Researcher: How does a nanobody grip a surface that mixes positive charges, greasy side chains and exposed backbone? That is the problem on this glutaredoxin-like protein from leotiomyceta.

Target: MFRATSRLLKCRITLFTRENCSLCDTAKSVVATVGKTTPFKYQEVNVMEPGQEKWRAVYEFDTPVIHVEKASSGETTSSARKLMHRFKEEEVSRLIEEVERS

Starting binder: QVQLVESGGGLVQAGGSLRLSCAASGRTSSIKAMGWFRRAPGKEREFVATILEFVGTPFYTDSVKGRFTISRDHAKNTVSLQMNSLRPEDTAVYYCAAGRDLREVDEPEDYDYWGQGTRVTVSA

In silico complex, binder last:
Amino acid sequence: MFRATSRLLKCRITLFTRENCSLCDTAKSVVATVGKTTPFKYQEVNVMEPGQEKWRAVYEFDTPVIHVEKASSGETTSSARKLMHRFKEEEVSRLIEEVERS
Amino acid sequence: QVQLVESGGGLVQAGGSLRLSCAASGRTSSIKAMGWFRRAPGKEREFVATILEFVGTPFYTDSVKGRFTISRDHAKNTVSLQMNSLRPEDTAVYYCAAGRDLREVDEPEDYDYWGQGTRVTVSA
């Protein structure tokens, strides 16, 4: 089946990171690879930056974390669908599909 | 807060090539996509190509696929459009655009910053 290129960005992925985090670098590469075939909005939150105290309180010792939400959602919240620490392209792709269809 | 400056336009014969470039300056860290729209005389702006900042995924309007290539140089904060096999129908003012939060990559209303445009004329 031929799949037409989608121009609608249906999902947003938020990557929660911190400095000196090799797992975060790996997670970013995994998310980037998925993005080559499944377009989404993307943003990063460095949980250690000033102004991110809410996310530091939740994720300081758990980065990397990704939230996957509908692109139409407001600001990301702790109730978002998520993957933590170590995850693979297949898991990210599956989660995107679930969010898009929910 | 972001300024976009296009260059590389000009006059070229059908079948020829041109390379457009767009330099972004200012507070560019918020930019999530950069792309090109064009406006022929008497027409509305139409989507040509866009590239997503994070992944580098390119999107093209159907009429330019296989002929145009969009690319991004993060070090220089530039986006380029290589235009090959040009046709008279490609004649337009080409505008660089950048967006912070796109719903659709081909919707001009989703782009926050615009250049002044560079003219491309393709003669028969």
């Amino acid at each position: 089946m031929f799949r037409a290129t989608s121009r609608l960005l249906k999902c947003r992925i938020t990557l929660f990171t911190r400095e000196n985090c090799s797992l975060c670098d790996t997670a970013k590469s995994v998310v980037a690879t998925v993005g080559k075939t499944t377009p989404f909005k993307y943003q990063e939150v460095n949980v250690m930056e000033p102004g991110q105290e809410k996310w530091r309180a939740v994720y300081e010792f758990d980065t990397p974390v990704i939230h996957v939400e509908k692109a139409s959602s407001g600001e990301t919240t702790s109730s978002a669908r998520k993957l933590m620490h170590r995850f693979k392209e297949e898991e990210v792709s599956r989660l995107i599909e679930e969010v898009e269809r929910s | 807060q972001v300024q976009l400056v296009e260059s590389g336009g000009g006059l070229v014969q059908a079948g020829g090539s041109l390379r457009l470039s767009c330099a972004a300056s200012g507070r560019t860290s918020s930019i999530k996509a950069m792309g090109w729209f064009r406006r022929a005389p008497g027409k509305e702006r139409e989507f040509v190509a866009t590239i997503l900042e994070f992944v580098g995924t390119p999107f093209y309007t159907d009429s330019v696929k296989g002929r145009f290539t969009i690319s991004r140089d993060h070090a220089k904060n530039t986006v380029s459009l290589q235009m090959n096999s040009l046709r008279p129908e490609d004649t337009a003012v080409y505008y660089c655009a950048a967006g912070r939060d796109l719903r659709e990559v081909d919707e001009p209303e989703d782009y926050d910053y615009w250049g002044q445009g560079t003219r491309v004329t393709v003669s028969a």

Modeller: Every structure and outcome here is computed, with no experimental confirmation. Numbering runs sequentially along each chain, not by an antibody scheme. Each round mutates the parent, the best binder so far.

Researcher: Take F54L/T57G in CDR2. F54 nestles among target K28, V31, A32, F40 and Y42, while T57 hydrogen-bonds to the target's G35 backbone. Stronger or weaker candidate?

Modeller: Far weaker, by prediction, with no reliable placement on the target. Leucine may underfill the patch, or glycine may loosen the loop.

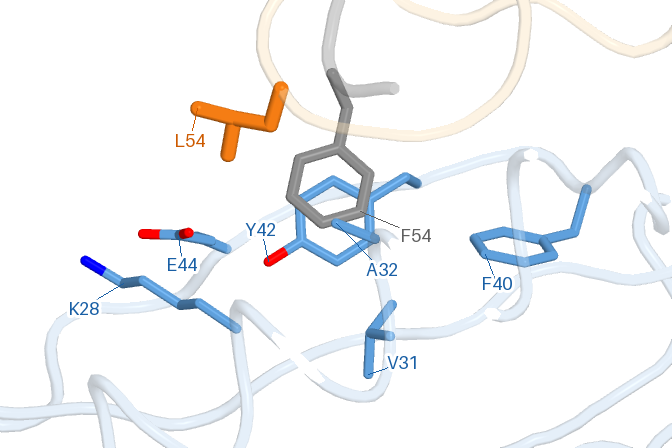
F54L is shown with the old side chain gray, the new one orange, and target residues including V31, F40 and Y42 blue. Here and below, any dashes link polar atoms that lie close in one sampled model; the text counts only contacts that most of the models share.

Researcher: D101E/E104D alters CDR3, where D101 forms a salt bridge with target K41 and E104 leans on target L8. True or false: binding suffers?

Modeller: True, predicted binding falls sharply. Both charges survive, so side-chain length probably matters at one or both positions.

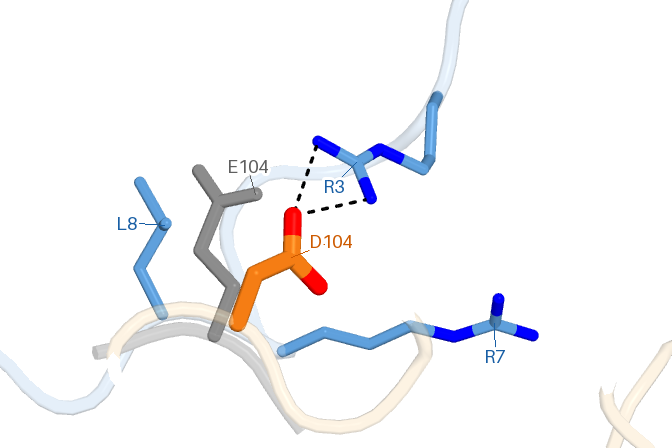
E104D appears beside target R3, R7 and L8.

Researcher: F54Y/D101S changes that nestled ring and the partner of target K41. Is binding unchanged?

Modeller: No, it is expected to drop steeply. Burying a hydroxyl or losing the salt bridge could each be responsible.

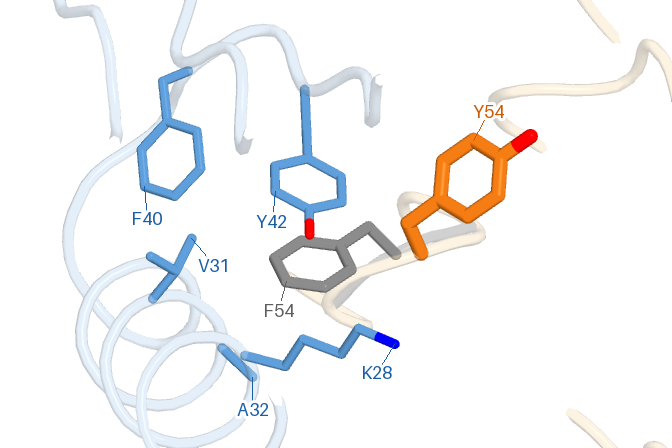
F54Y appears among target K28, V31, A32, F40 and Y42.

Researcher: Binder V55 rests against target A32, G35 and K36. Tell me what V55W does to affinity.

Modeller: It greatly lowers predicted affinity. Tryptophan is probably too bulky so close to the target's helix.

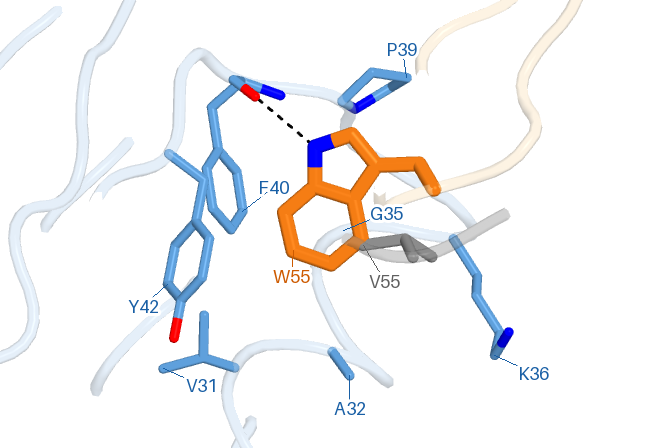
V55W is drawn with target residues including A32, G35 and K36.

Researcher: In CDR3, L102 only grazes target L9 and K41. V105 contacts target R7 and L9, and shares a backbone hydrogen bond with that arginine. Does L102Y/V105M weaken the interaction?

Modeller: Yes, severely, as modelled. Either larger residue might crowd the loop, but this pair cannot separate their effects.

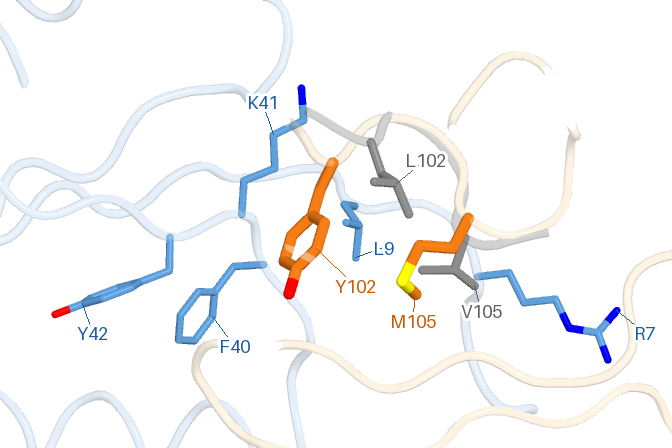
L102Y/V105M is overlaid on the parent's pose near target R7, L9 and K41.

Researcher: Would L102Y alone, at that glancing contact, make a stronger or weaker candidate?

Modeller: Much weaker, the prediction suggests. Tyrosine is enough to do the damage, perhaps because its ring lacks room. The effect of V105M remains unknown.

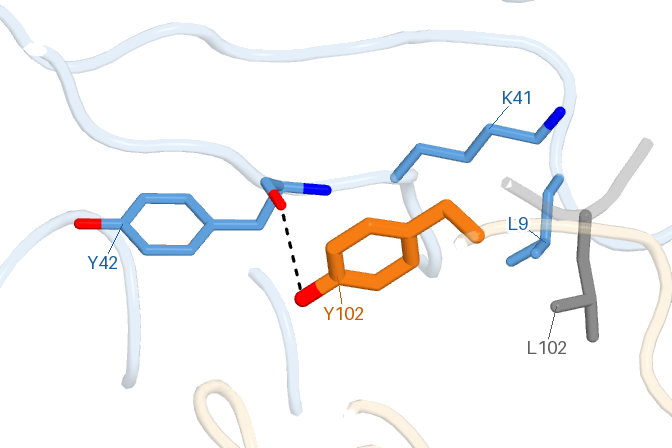
L102Y appears near target L9, K41 and Y42.

Researcher: D101Y replaces the aspartate paired with target K41. True or false: it binds less well than the parent?

Modeller: True, far less well in the computation. Tyrosine removes the charge and adds bulk, and either could hurt.

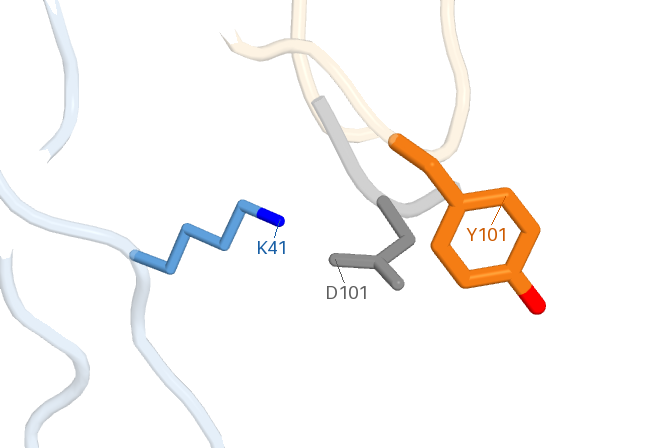
D101Y is shown beside target K41.

Researcher: Does D101I, at the same salt bridge, leave binding unchanged?

Modeller: No, predicted binding plunges. Aromatic and aliphatic replacements both fare badly, which points to the lost charge pairing as a shared cause.

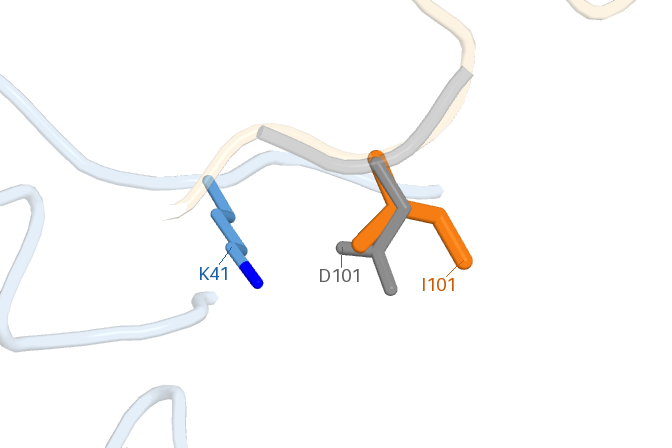
D101I is shown beside target K41.

Researcher: T57V removes the hydroxyl that bonds to the target's G35 backbone. What happens to affinity?

Modeller: Predicted affinity stays about the same, so the parent stands. V57 touches target K36, while binder V55 loses its contact there. The hydrogen bond looks dispensable.

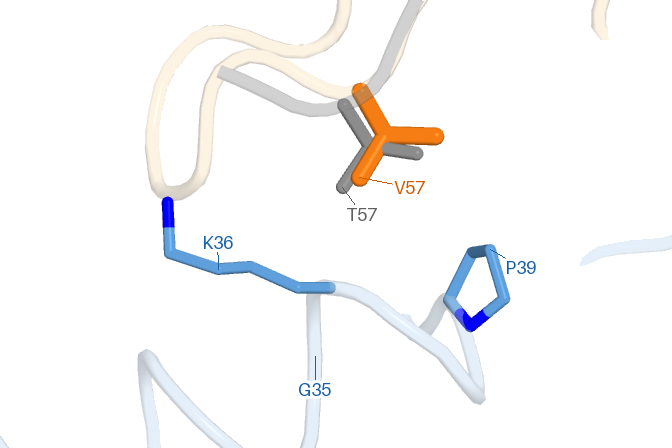
T57V appears with target G35, K36 and P39.

Researcher: F54I/V55T changes both neighbours lying along the target helix around A32. Does it weaken the interaction?

Modeller: Yes, the predicted loss is large, and no dependable complex emerges. Branched isoleucine may be a poor substitute for a flat ring, though this round isolates neither mutation.

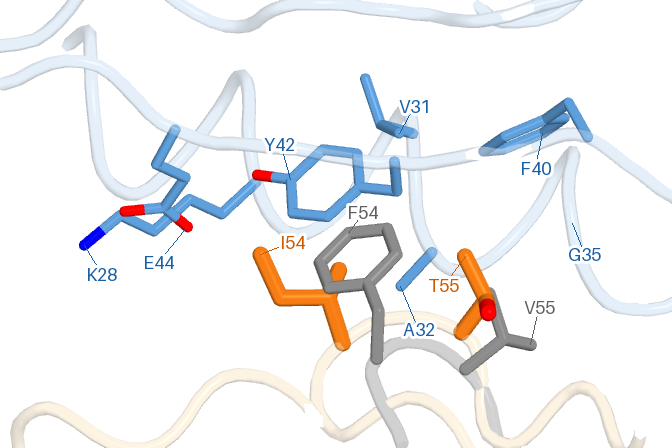
F54I/V55T is drawn with target residues including V31, A32, G35 and F40.

Researcher: Consider V55T/R103D. V55 touches target A32, G35 and K36, and R103 pairs backbone to backbone with target L9. Stronger or weaker?

Modeller: Stronger, by prediction, and this becomes the parent. T55 still touches target A32 and G35, and makes a backbone hydrogen bond to K36. D103 keeps the bond to target L9 and adds a salt bridge to K41. An acid plausibly suits that lysine better than arginine does, but neither mutation can take sole credit. With T55 tolerated here, F54I looks the likelier culprit in the previous round.

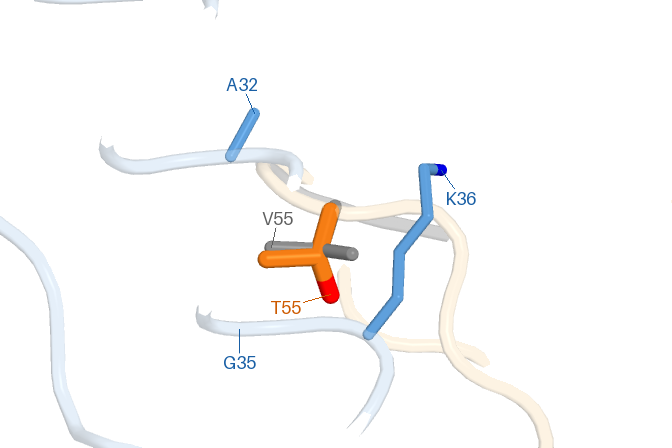
V55T appears beside target A32, G35 and K36.

Researcher: Binder K32, in CDR1, just brushes target Y42. True or false: K32Y binds less well than the new parent?

Modeller: True, modelled binding is far poorer. So faint a contact does not explain the loss.

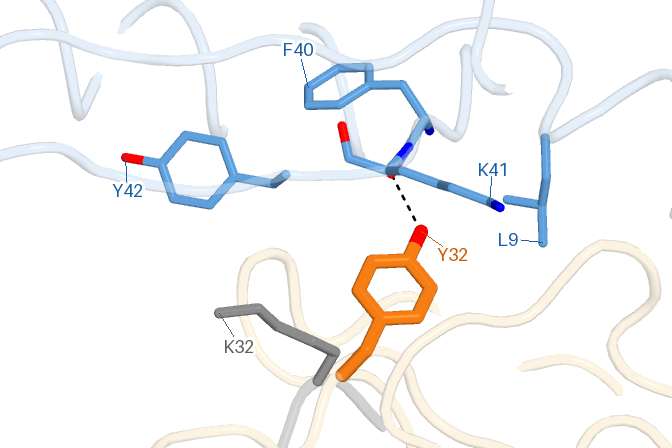
K32Y is shown near target L9, F40, K41 and Y42.

Researcher: F54W/T57E replaces the ring beside target F40 and Y42 and the threonine bonded to target G35. Is binding unchanged?

Modeller: No, computed binding falls a long way. Tryptophan may overfill the patch, or glutamate may sit badly near backbone carbonyls.

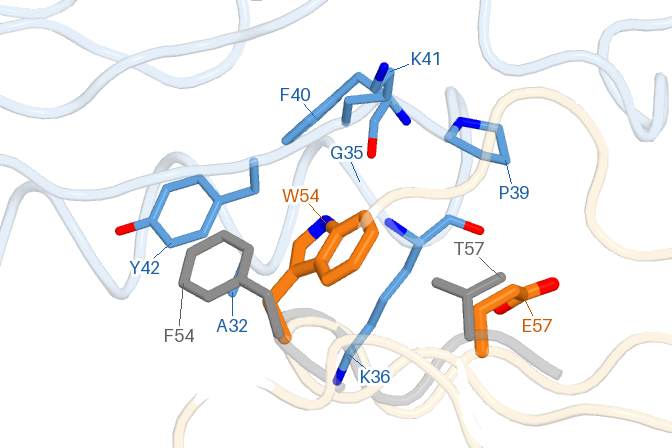
F54W/T57E is drawn with target residues including G35, K36, F40 and Y42.

Researcher: F54L/D103G changes that same ring and the aspartate holding target L9 and K41. What does it do to affinity?

Modeller: It lowers expected affinity drastically. Glycine cannot form the salt bridge, and leucine offers less surface. Every variant that replaces F54 fares badly, suggesting a close fit, although each carries a second mutation.

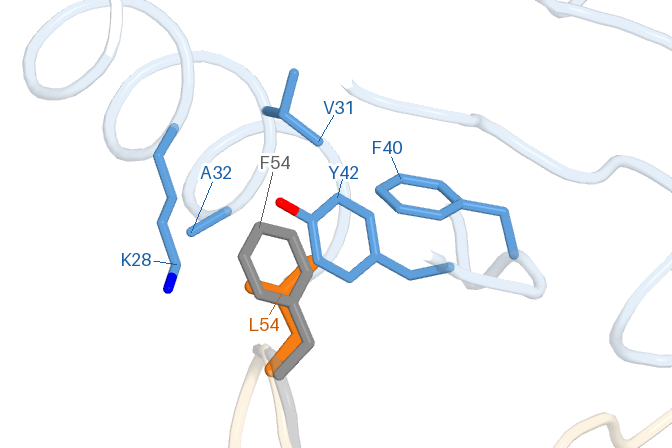
F54L appears among target K28, V31, A32, F40 and Y42.

Researcher: Does T57F, replacing the threonine bonded to the target's G35 backbone, weaken the interaction?

Modeller: No, the predicted interaction tightens greatly, and T57F joins the parent. The ring lies across target K36, T37, T38 and P39, probably covering loop surface that valine cannot reach. Nearby, binder T55 trades its links to target A32 and K36 for contact with F40 and a hydrogen bond to the G35 backbone. Binder F59 gains target L8, while binder F47 leaves target R7.

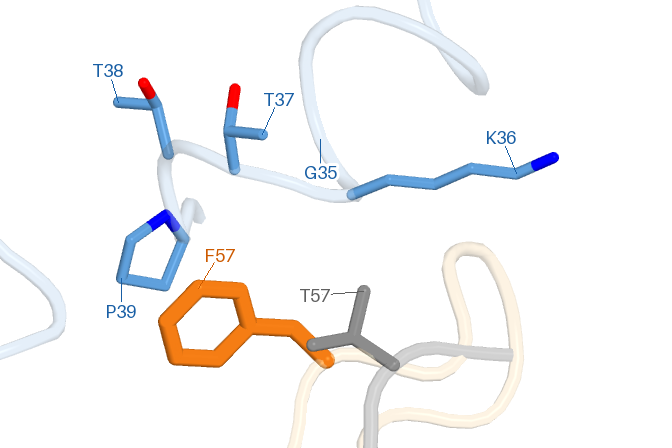
T57F is shown with target G35, K36, T37, T38 and P39.

Researcher: D110, in CDR3, has no persistent contact with the target. Would D110E make a stronger or weaker candidate?

Modeller: Stronger, according to the prediction, so it is kept. E110 makes no lasting contact either. Elsewhere, binder F47 regains target R7, binder L52 meets target L9 and P39, and binder F59 loses target L8. The effect may be indirect, through loop shape, but the contacts do not establish how.

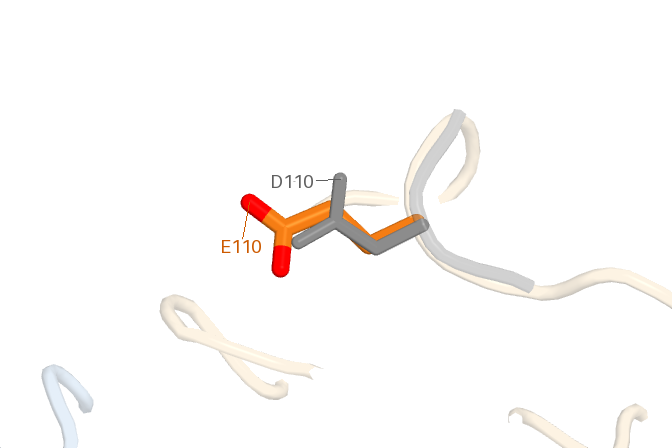
D110E is shown with no target residue near enough to draw.

Researcher: Which design comes out best overall?

Modeller: The one carrying V55T/T57F/R103D/D110E. It ranks far above the start, with a confidently predicted interface.

Final binder: QVQLVESGGGLVQAGGSLRLSCAASGRTSSIKAMGWFRRAPGKEREFVATILEFTGFPFYTDSVKGRFTISRDHAKNTVSLQMNSLRPEDTAVYYCAAGRDLDEVDEPEEYDYWGQGTRVTVSA

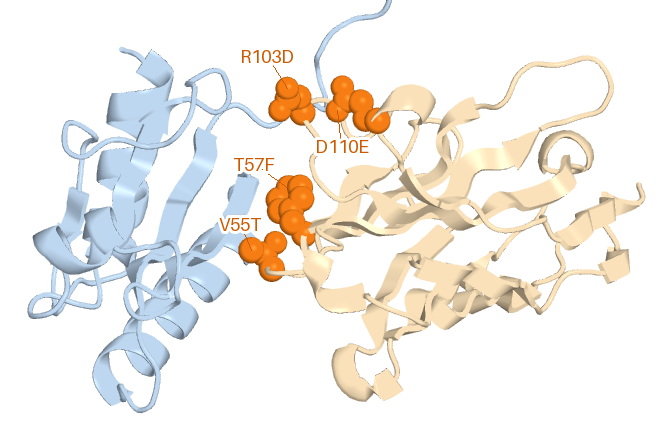
The final complex shows the target in pale blue and the binder in pale orange, with side chains that differ from the start as orange spheres.

Researcher: What does this target want from a binder?

Modeller: The predictions favor aromatic packing from CDR2, with acids facing the target's positive charges. Keep phenylalanine at binder 54, against the target helix, F40 and Y42, and at binder 57, across target K36 to P39. Between them, a small residue such as threonine suits position 55. Binder L52 and F59 extend the nonpolar contact over target L9 and P39.

Binder D101 and D103 pair with target K41, binder D62 and D106 pair with target R7, and D106 also reaches target R3. Backbone hydrogen bonds tie binder Y60 and V105 to target R7, and binder D103 to target L9. Away from the contact surface, glutamate is preferred at binder 110.

On the binder, the predictions argue against tryptophan at 55, tyrosine at 32 or 102, and uncharged replacements for D101. Replacing F54 or resizing the acids at 101 and 104 also looks risky, though that evidence comes only from paired mutations.